The target is a DUF4926 domain-containing protein from Myxococcota.

Target sequence: MTQSRFPIGVWGVVERQEPGASAIERIRIDTTNPAGFVIITKEPKGTFDVWVETEEEVLEFLGTLDVRWEP

Starting minibinder sequence: QIFYRRYAALLLRMIRRGGGEAKIIRFRNLDDPDYQVLTIMVWEDEDDPDAFILRIYDEKRGRTAEFRFDLDDPDALDRIDEVISRFVENQ

All structures and outcomes here are computed predictions, assessed at the binding interface rather than measured.

## Trial 1: Arg6Gln, Arg17Gln, Arg26Lys, Asp31Gln

In the binder's first helix, Arg6 forms a salt bridge with target Glu43, hydrogen-bonds to the Ser22 backbone and rests against Ile24 and Phe61, while Arg17 pairs with target Glu60. Binder Arg26, in the first strand, contacts target Trp51, and loop residue Asp31 touches target Gly46 and Thr47.

With all four mutated, predicted binding is weaker, and the starting design remains the current lead. No reliable bound structure emerges. Losing positive charge opposite the glutamates is a plausible cause, though no single mutation can be blamed.

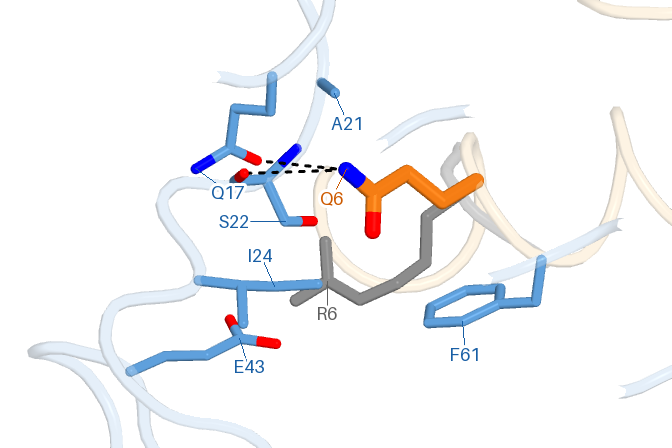
Arg6Gln near target Ser22, Ile24, Glu43 and Phe61, with the old side chain gray, the new one orange and target residues blue. Each close-up shows one of several predicted models, with close polar atoms joined by dashes; a bond that most other predictions lack is treated as absent in the text.

## Trial 2: Met14Leu

Binder Met14, in the first helix, lies against Glu57 of the target's helix.

Leucine gives stronger predicted binding and is carried forward in a new lead. It keeps the Glu57 contact, while binder Phe27 shifts from target Val50 to Phe48. The less flexible leucine may settle more readily against the glutamate's carbon stem, although the contacts alone do not establish this.

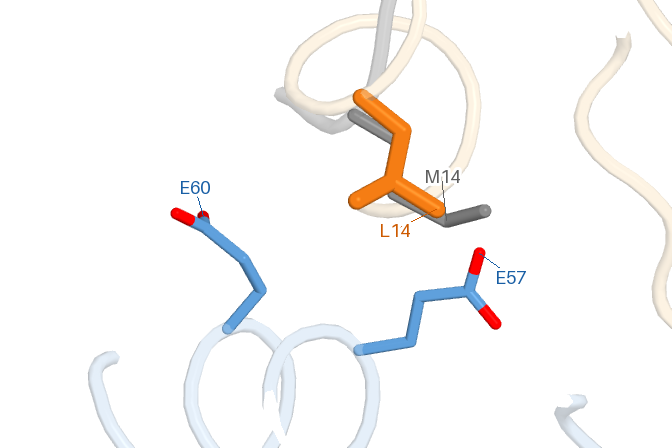
Met14Leu beside target Glu57 and Glu60.

## Trial 3: Phe27Tyr

This mutation adds a hydroxyl to Phe27, which sits in the binder's first strand and touches target Phe48.

Predicted binding is much weaker, so phenylalanine stays. The tyrosine still meets Phe48, leaving the drop unexplained by contacts. Possibly the hydroxyl lacks room or a hydrogen-bond partner among this design's surrounding side chains.

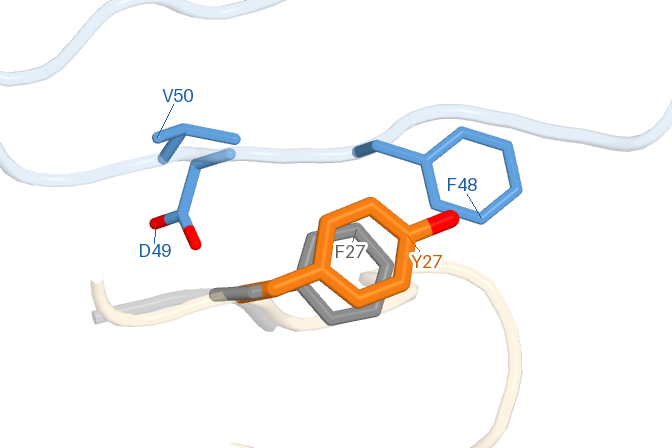
Phe27Tyr with target Phe48, Asp49 and Val50.

## Trial 4: Arg6Lys, Leu14Trp, Phe27Met, Arg28Glu

Binder Arg6 bridges to target Glu43, Leu14 touches Glu57, and Phe27 touches Phe48. Arg28, in the binder's first strand, holds target Asp49 through both backbone hydrogen bonding and a salt bridge.

The combination makes predicted binding far weaker and is dropped. The complex cannot be modelled with confidence. Glutamate at position 28 would put a negative charge opposite Asp49, and tryptophan might crowd position 14, but their effects cannot be separated from the others.

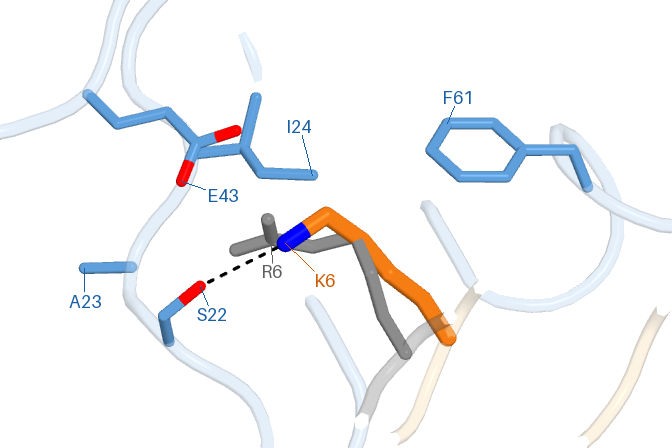
Arg6Lys among target Ser22, Ile24, Glu43 and Phe61.

## Trial 5: Arg26Lys, Phe27Tyr, Asp47Asn

Binder Arg26 lies against target Trp51 and hydrogen-bonds to it, backbone to backbone. Its neighbor Phe27 touches target Phe48, while binder Asp47, in a loop, has no lasting contact with the target.

The result is weaker predicted binding, and the current lead stands. Lys26 and Tyr27 keep their predecessors' contacts, and Asn47 adds none. Tyrosine is the likeliest cause, since it weakens predicted binding by itself in this same lead.

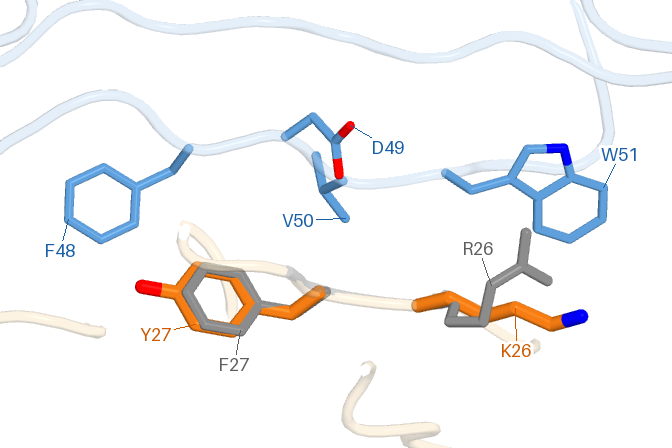
Arg26Lys and Phe27Tyr along target Phe48, Asp49, Val50 and Trp51.

## Trial 6: Arg5Tyr, Leu10Phe, Arg26Lys, Glu44Pro

Leu10, in the binder's first helix, rests on target Glu60 and Phe61, and Arg26 pairs with target Trp51. Neither Arg5 in the same helix nor Glu44 in the binder's second strand consistently touches the target.

Predicted binding becomes stronger, and all four mutations enter the current lead. Phe10 keeps leucine's contacts and also reaches target Val52, while binder Lys23 gains a salt bridge with target Glu57. Lys26 preserves the Trp51 pairing, as backbone hydrogen bonds need no particular side chain, and Tyr5 and Pro44 make no steady contact. The larger ring at position 10 may fill the hydrophobic space between the target's strand and helix, but it is not tested alone.

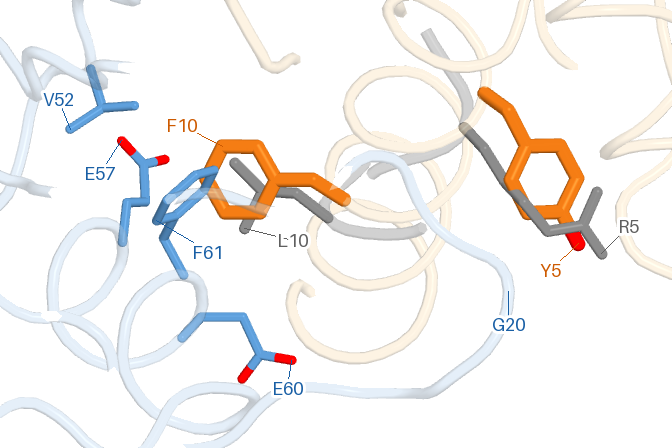
Leu10Phe and Arg5Tyr, with target Val52, Glu57, Glu60 and Phe61.

## Trial 7: Tyr7Ile

Tyr7 projects from the binder's first helix onto target Val50 and Phe61.

Isoleucine leaves predicted binding about the same, and the current lead keeps tyrosine. The smaller side chain only grazes Val50 and no longer reaches Phe61. The ring's contacts therefore seem dispensable here, a reminder that touching the target does not always mean contributing much.

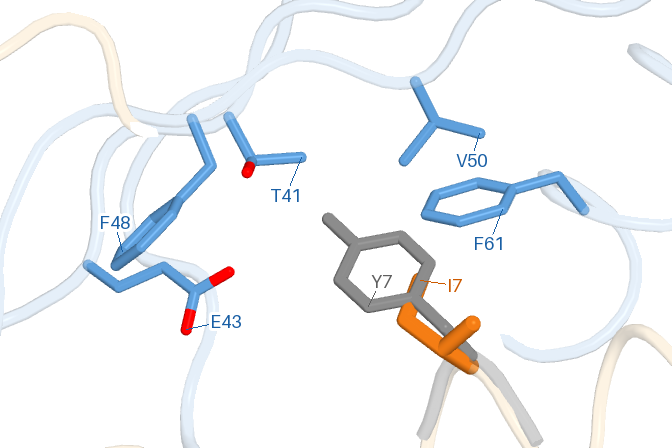
Tyr7Ile near target Phe48, Val50 and Phe61.

## Trial 8: Phe27Tyr

Binder Phe27, still against target Phe48, is again mutated to tyrosine, now in a lead that carries Phe10.

Much weaker predicted binding follows, and the mutation is set aside. Contact with Phe48 survives, so again no lost interaction explains the result. The mutations from trial 6 apparently do not help accommodate the hydroxyl.

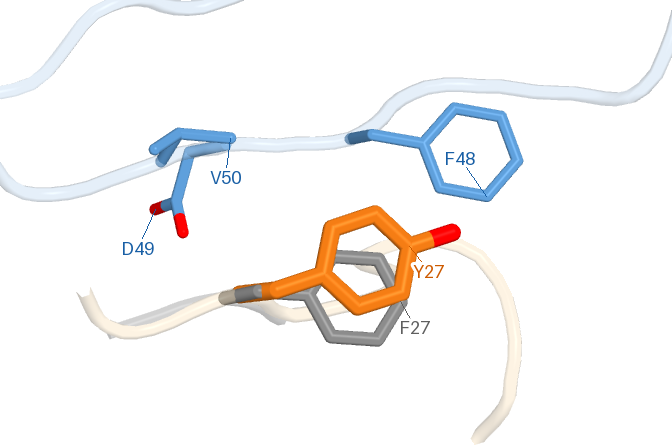
Phe27Tyr opposite target Phe48, Asp49 and Val50.

## Trial 9: Phe3Trp, Arg6Lys, Leu30Glu

Phe3, in a loop at the binder's start, touches target Phe48. Arg6 contacts target Ser22, Ile24, Glu43 and Phe61. Leu30, just past the binder's first strand, covers target Thr47, Phe48 and Asp49 and hydrogen-bonds to the Thr47 backbone.

This variant's predicted binding is far weaker, so the current lead is unchanged. Trp3 meets target Lys45 instead of Phe48. Lys6 keeps the salt bridge, the Ile24 contact and a hydrogen bond to Ser22, but loses Phe61. Glu30 still holds Thr47, yet leaves Phe48 and brings its negative charge close to Asp49. Repulsion and lost aromatic contacts probably both contribute.

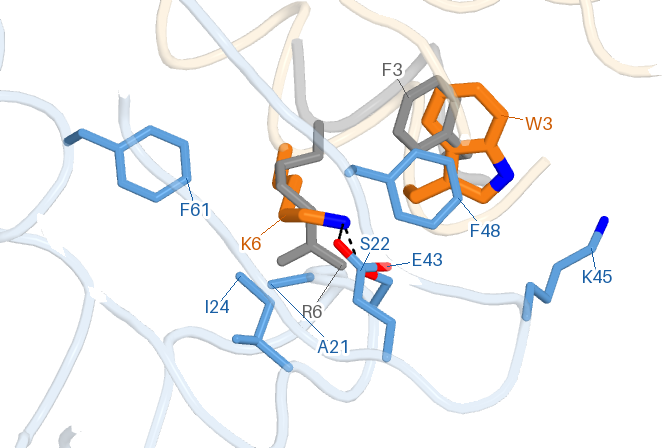
Arg6Lys and Phe3Trp with target Ser22, Ile24, Glu43, Lys45, Phe48 and Phe61.

## Trial 10: Phe10Met, Arg13Lys, Arg17Leu, Arg28Asn

Binder Phe10 contacts target Val52, Glu60 and Phe61. Further along the helix, Arg13 and Arg17 form salt bridges with target Glu60, while Arg28 in the strand pairs with target Asp49.

Predicted binding turns out much weaker, and none of these mutations is kept. The binder's placement becomes uncertain. Lysine preserves the charge at position 13, but leucine and asparagine cannot form salt bridges, so the binder may lose its hold on both the target's helix and its strand.

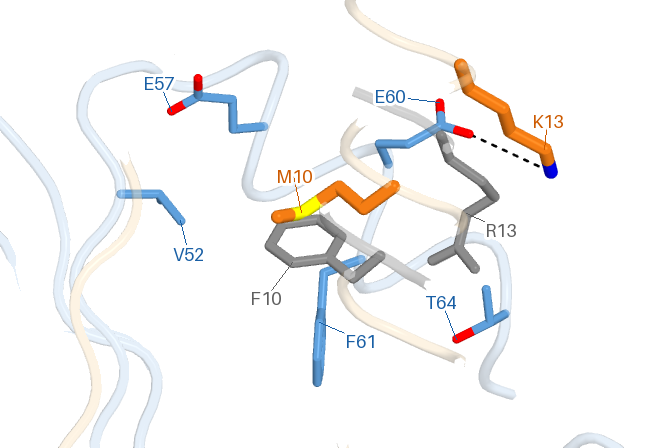
Phe10Met and Arg13Lys near target Val52, Glu60, Phe61 and Thr64.

## Trial 11: Tyr7Ala, Phe10Tyr, Arg17Met, Arg28Leu

Binder Tyr7 and Phe10 together cover target Val50, Val52 and Phe61. Arg17 and Arg28 pair with target Glu60 and Asp49, respectively.

Together, the mutations give far weaker predicted binding and are discarded. There is no trustworthy model of the new contacts. Methionine and leucine retain some of arginine's nonpolar bulk without its charge, which probably suits these acidic partners poorly. Shrinking position 7 and adding a hydroxyl at position 10 could also matter.

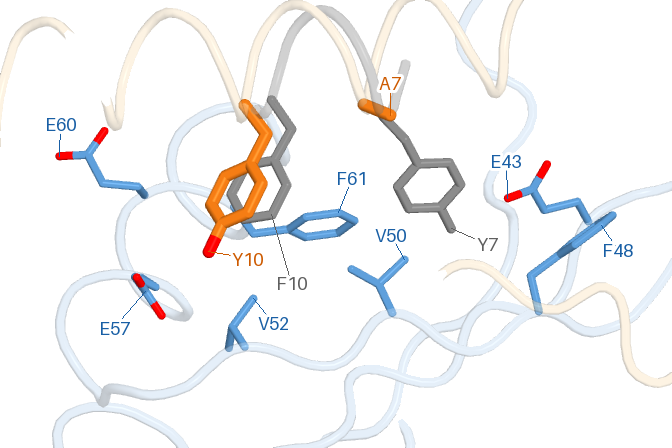
Phe10Tyr and Tyr7Ala facing target Val50, Val52, Glu60 and Phe61.

## Trial 12: Tyr7Ile, Ile40Phe, Met41Ile

Binder Tyr7 rests on target Val50 and Phe61. Ile40 and Met41 belong to the binder's second strand and have no persistent target contacts.

Here predicted binding is stronger, and this design becomes the current lead. Ile7 just brushes Val50, Phe40 and Ile41 form no steady contacts, and the salt bridge from binder Lys23 to target Glu57 disappears. The interface contacts thus do not explain the gain. Because Tyr7Ile alone makes little difference, one or both strand mutations likely contribute, perhaps by adjusting the binder's internal packing.

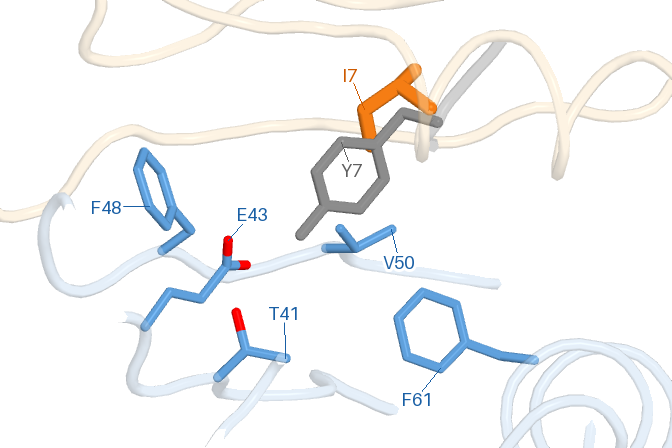
Tyr7Ile alongside target Phe48, Val50 and Phe61.

## Trial 13: Phe27Tyr

Binder Phe27 continues to touch target Phe48. This time tyrosine is introduced alongside Ile7, Phe40 and Ile41.

Predicted binding is essentially unchanged, and phenylalanine is retained. Tyr27 touches both Phe48 and Val50, while binder Ile25 loses its Val50 contact. The trial 12 mutations may have made room for the hydroxyl, perhaps through the smaller residue at position 7. A mutation's cost can depend strongly on the rest of the design.

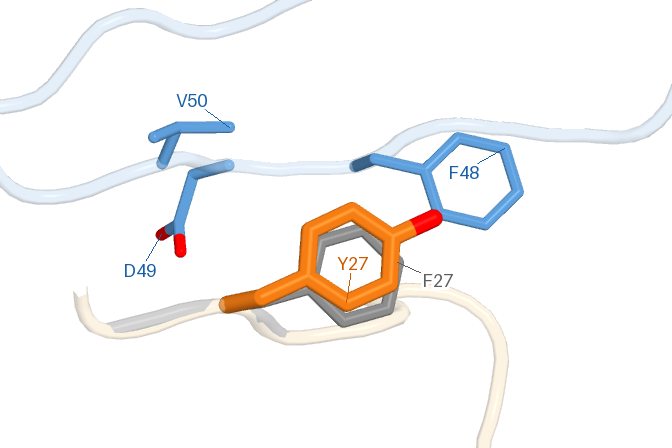
Phe27Tyr next to target Phe48, Asp49 and Val50.

## Trial 14: Gly62Lys

Gly62 sits in the binder's fourth strand, without any regular target contact.

Lysine makes no appreciable difference to predicted binding and is not adopted. It finds no steady partner either, suggesting that extra positive charge offers little unless it can reach an acidic target residue.

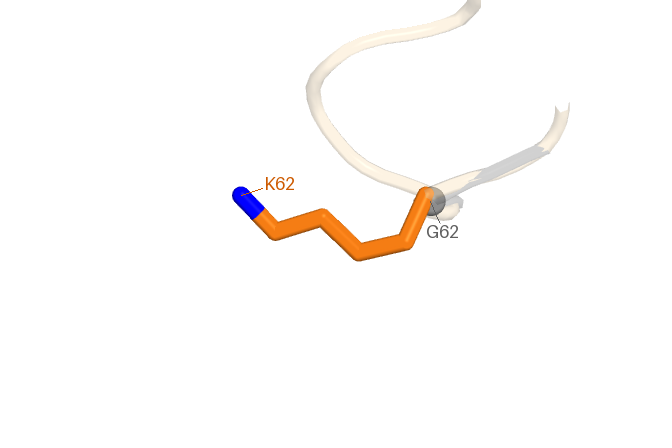
Gly62Lys, with no target residue close enough to be drawn.

## Trial 15: Ile7Gln, Phe10Tyr, Arg13Gly, Arg17Glu

All four positions lie in the binder's first helix. Ile7 grazes target Val50, Phe10 contacts Val52, Glu60 and Phe61, and the two arginines lie against Glu60 and form salt bridges with it.

Predicted binding is much weaker, leaving the current lead in place. No dependable binding arrangement is found. Glycine removes a charge and tends to destabilize helices, glutamate would repel Glu60, and positions 7 and 10 become more polar beside a hydrophobic patch. Any of these could contribute.

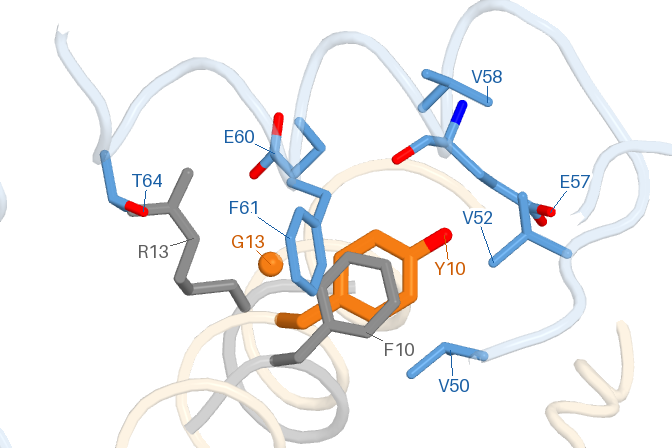
Phe10Tyr and Arg13Gly with target Val52, Glu57, Glu60 and Phe61.

## Trial 16: Phe3Ile

In the current lead, binder loop residue Phe3 no longer touches the target consistently.

With isoleucine, predicted binding stays about level, so Phe3 remains. Ile3 reaches target Phe48, but binder Arg6 loses its hydrogen bond to the target's Ser22 backbone. The two changes may offset each other, or both may be minor.

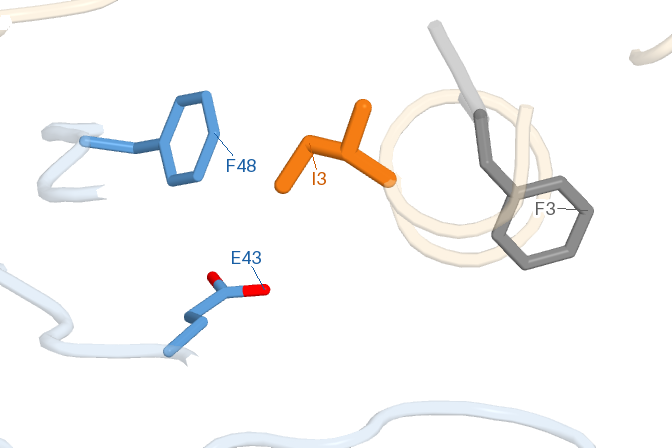
Phe3Ile near target Glu43 and Phe48, with the old binder superimposed on the new pose.

## What the predictions favor

The best design comes from trial 12, with a confidently modelled interface and far stronger predicted binding than the start. It carries Arg5Tyr, Tyr7Ile, Leu10Phe, Met14Leu, Arg26Lys, Ile40Phe, Met41Ile and Glu44Pro.

Final sequence: QIFYYRIAAFLLRLIRRGGGEAKIIKFRNLDDPDYQVLTFIVWPDEDDPDAFILRIYDEKRGRTAEFRFDLDDPDALDRIDEVISRFVENQ

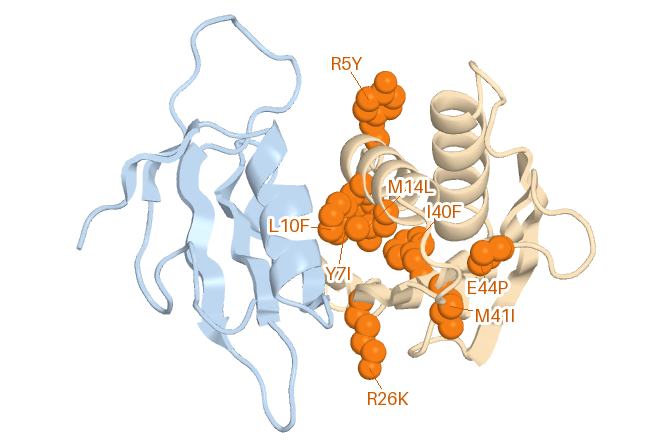
The final complex, with the target pale blue, the binder pale orange and side chains that differ from the start as orange spheres.

The predictions favor a binder that pairs a strand with the target's strand and lays a helix beside it. Backbone hydrogen bonds join binder Lys26, Arg28 and Leu30 to target Trp51, Asp49 and Thr47, and binder Asp31 also bonds to the Thr47 backbone. Position 26 accepts lysine or arginine.

Nonpolar side chains fill the interface: binder Phe10 against target Val52 and Phe61, Leu14 against Glu57 and Glu60, Ile25 against Val50, and Phe27 and Leu30 against Phe48. Leucine at position 14 is the only gain isolated to one mutation. Position 7 needs no aromatic ring, and phenylalanine is the safer choice at 27, where tyrosine is at best neutral.

Positive side chains meet the target's acids: binder Arg6 at Glu43, Arg13 and Arg17 at Glu60, and Arg28 at Asp49. Although these are only tested in combinations, the predictions favor keeping the arginines and avoiding negative charge at binder positions 17, 28 and 30, where it would face Glu60 or Asp49.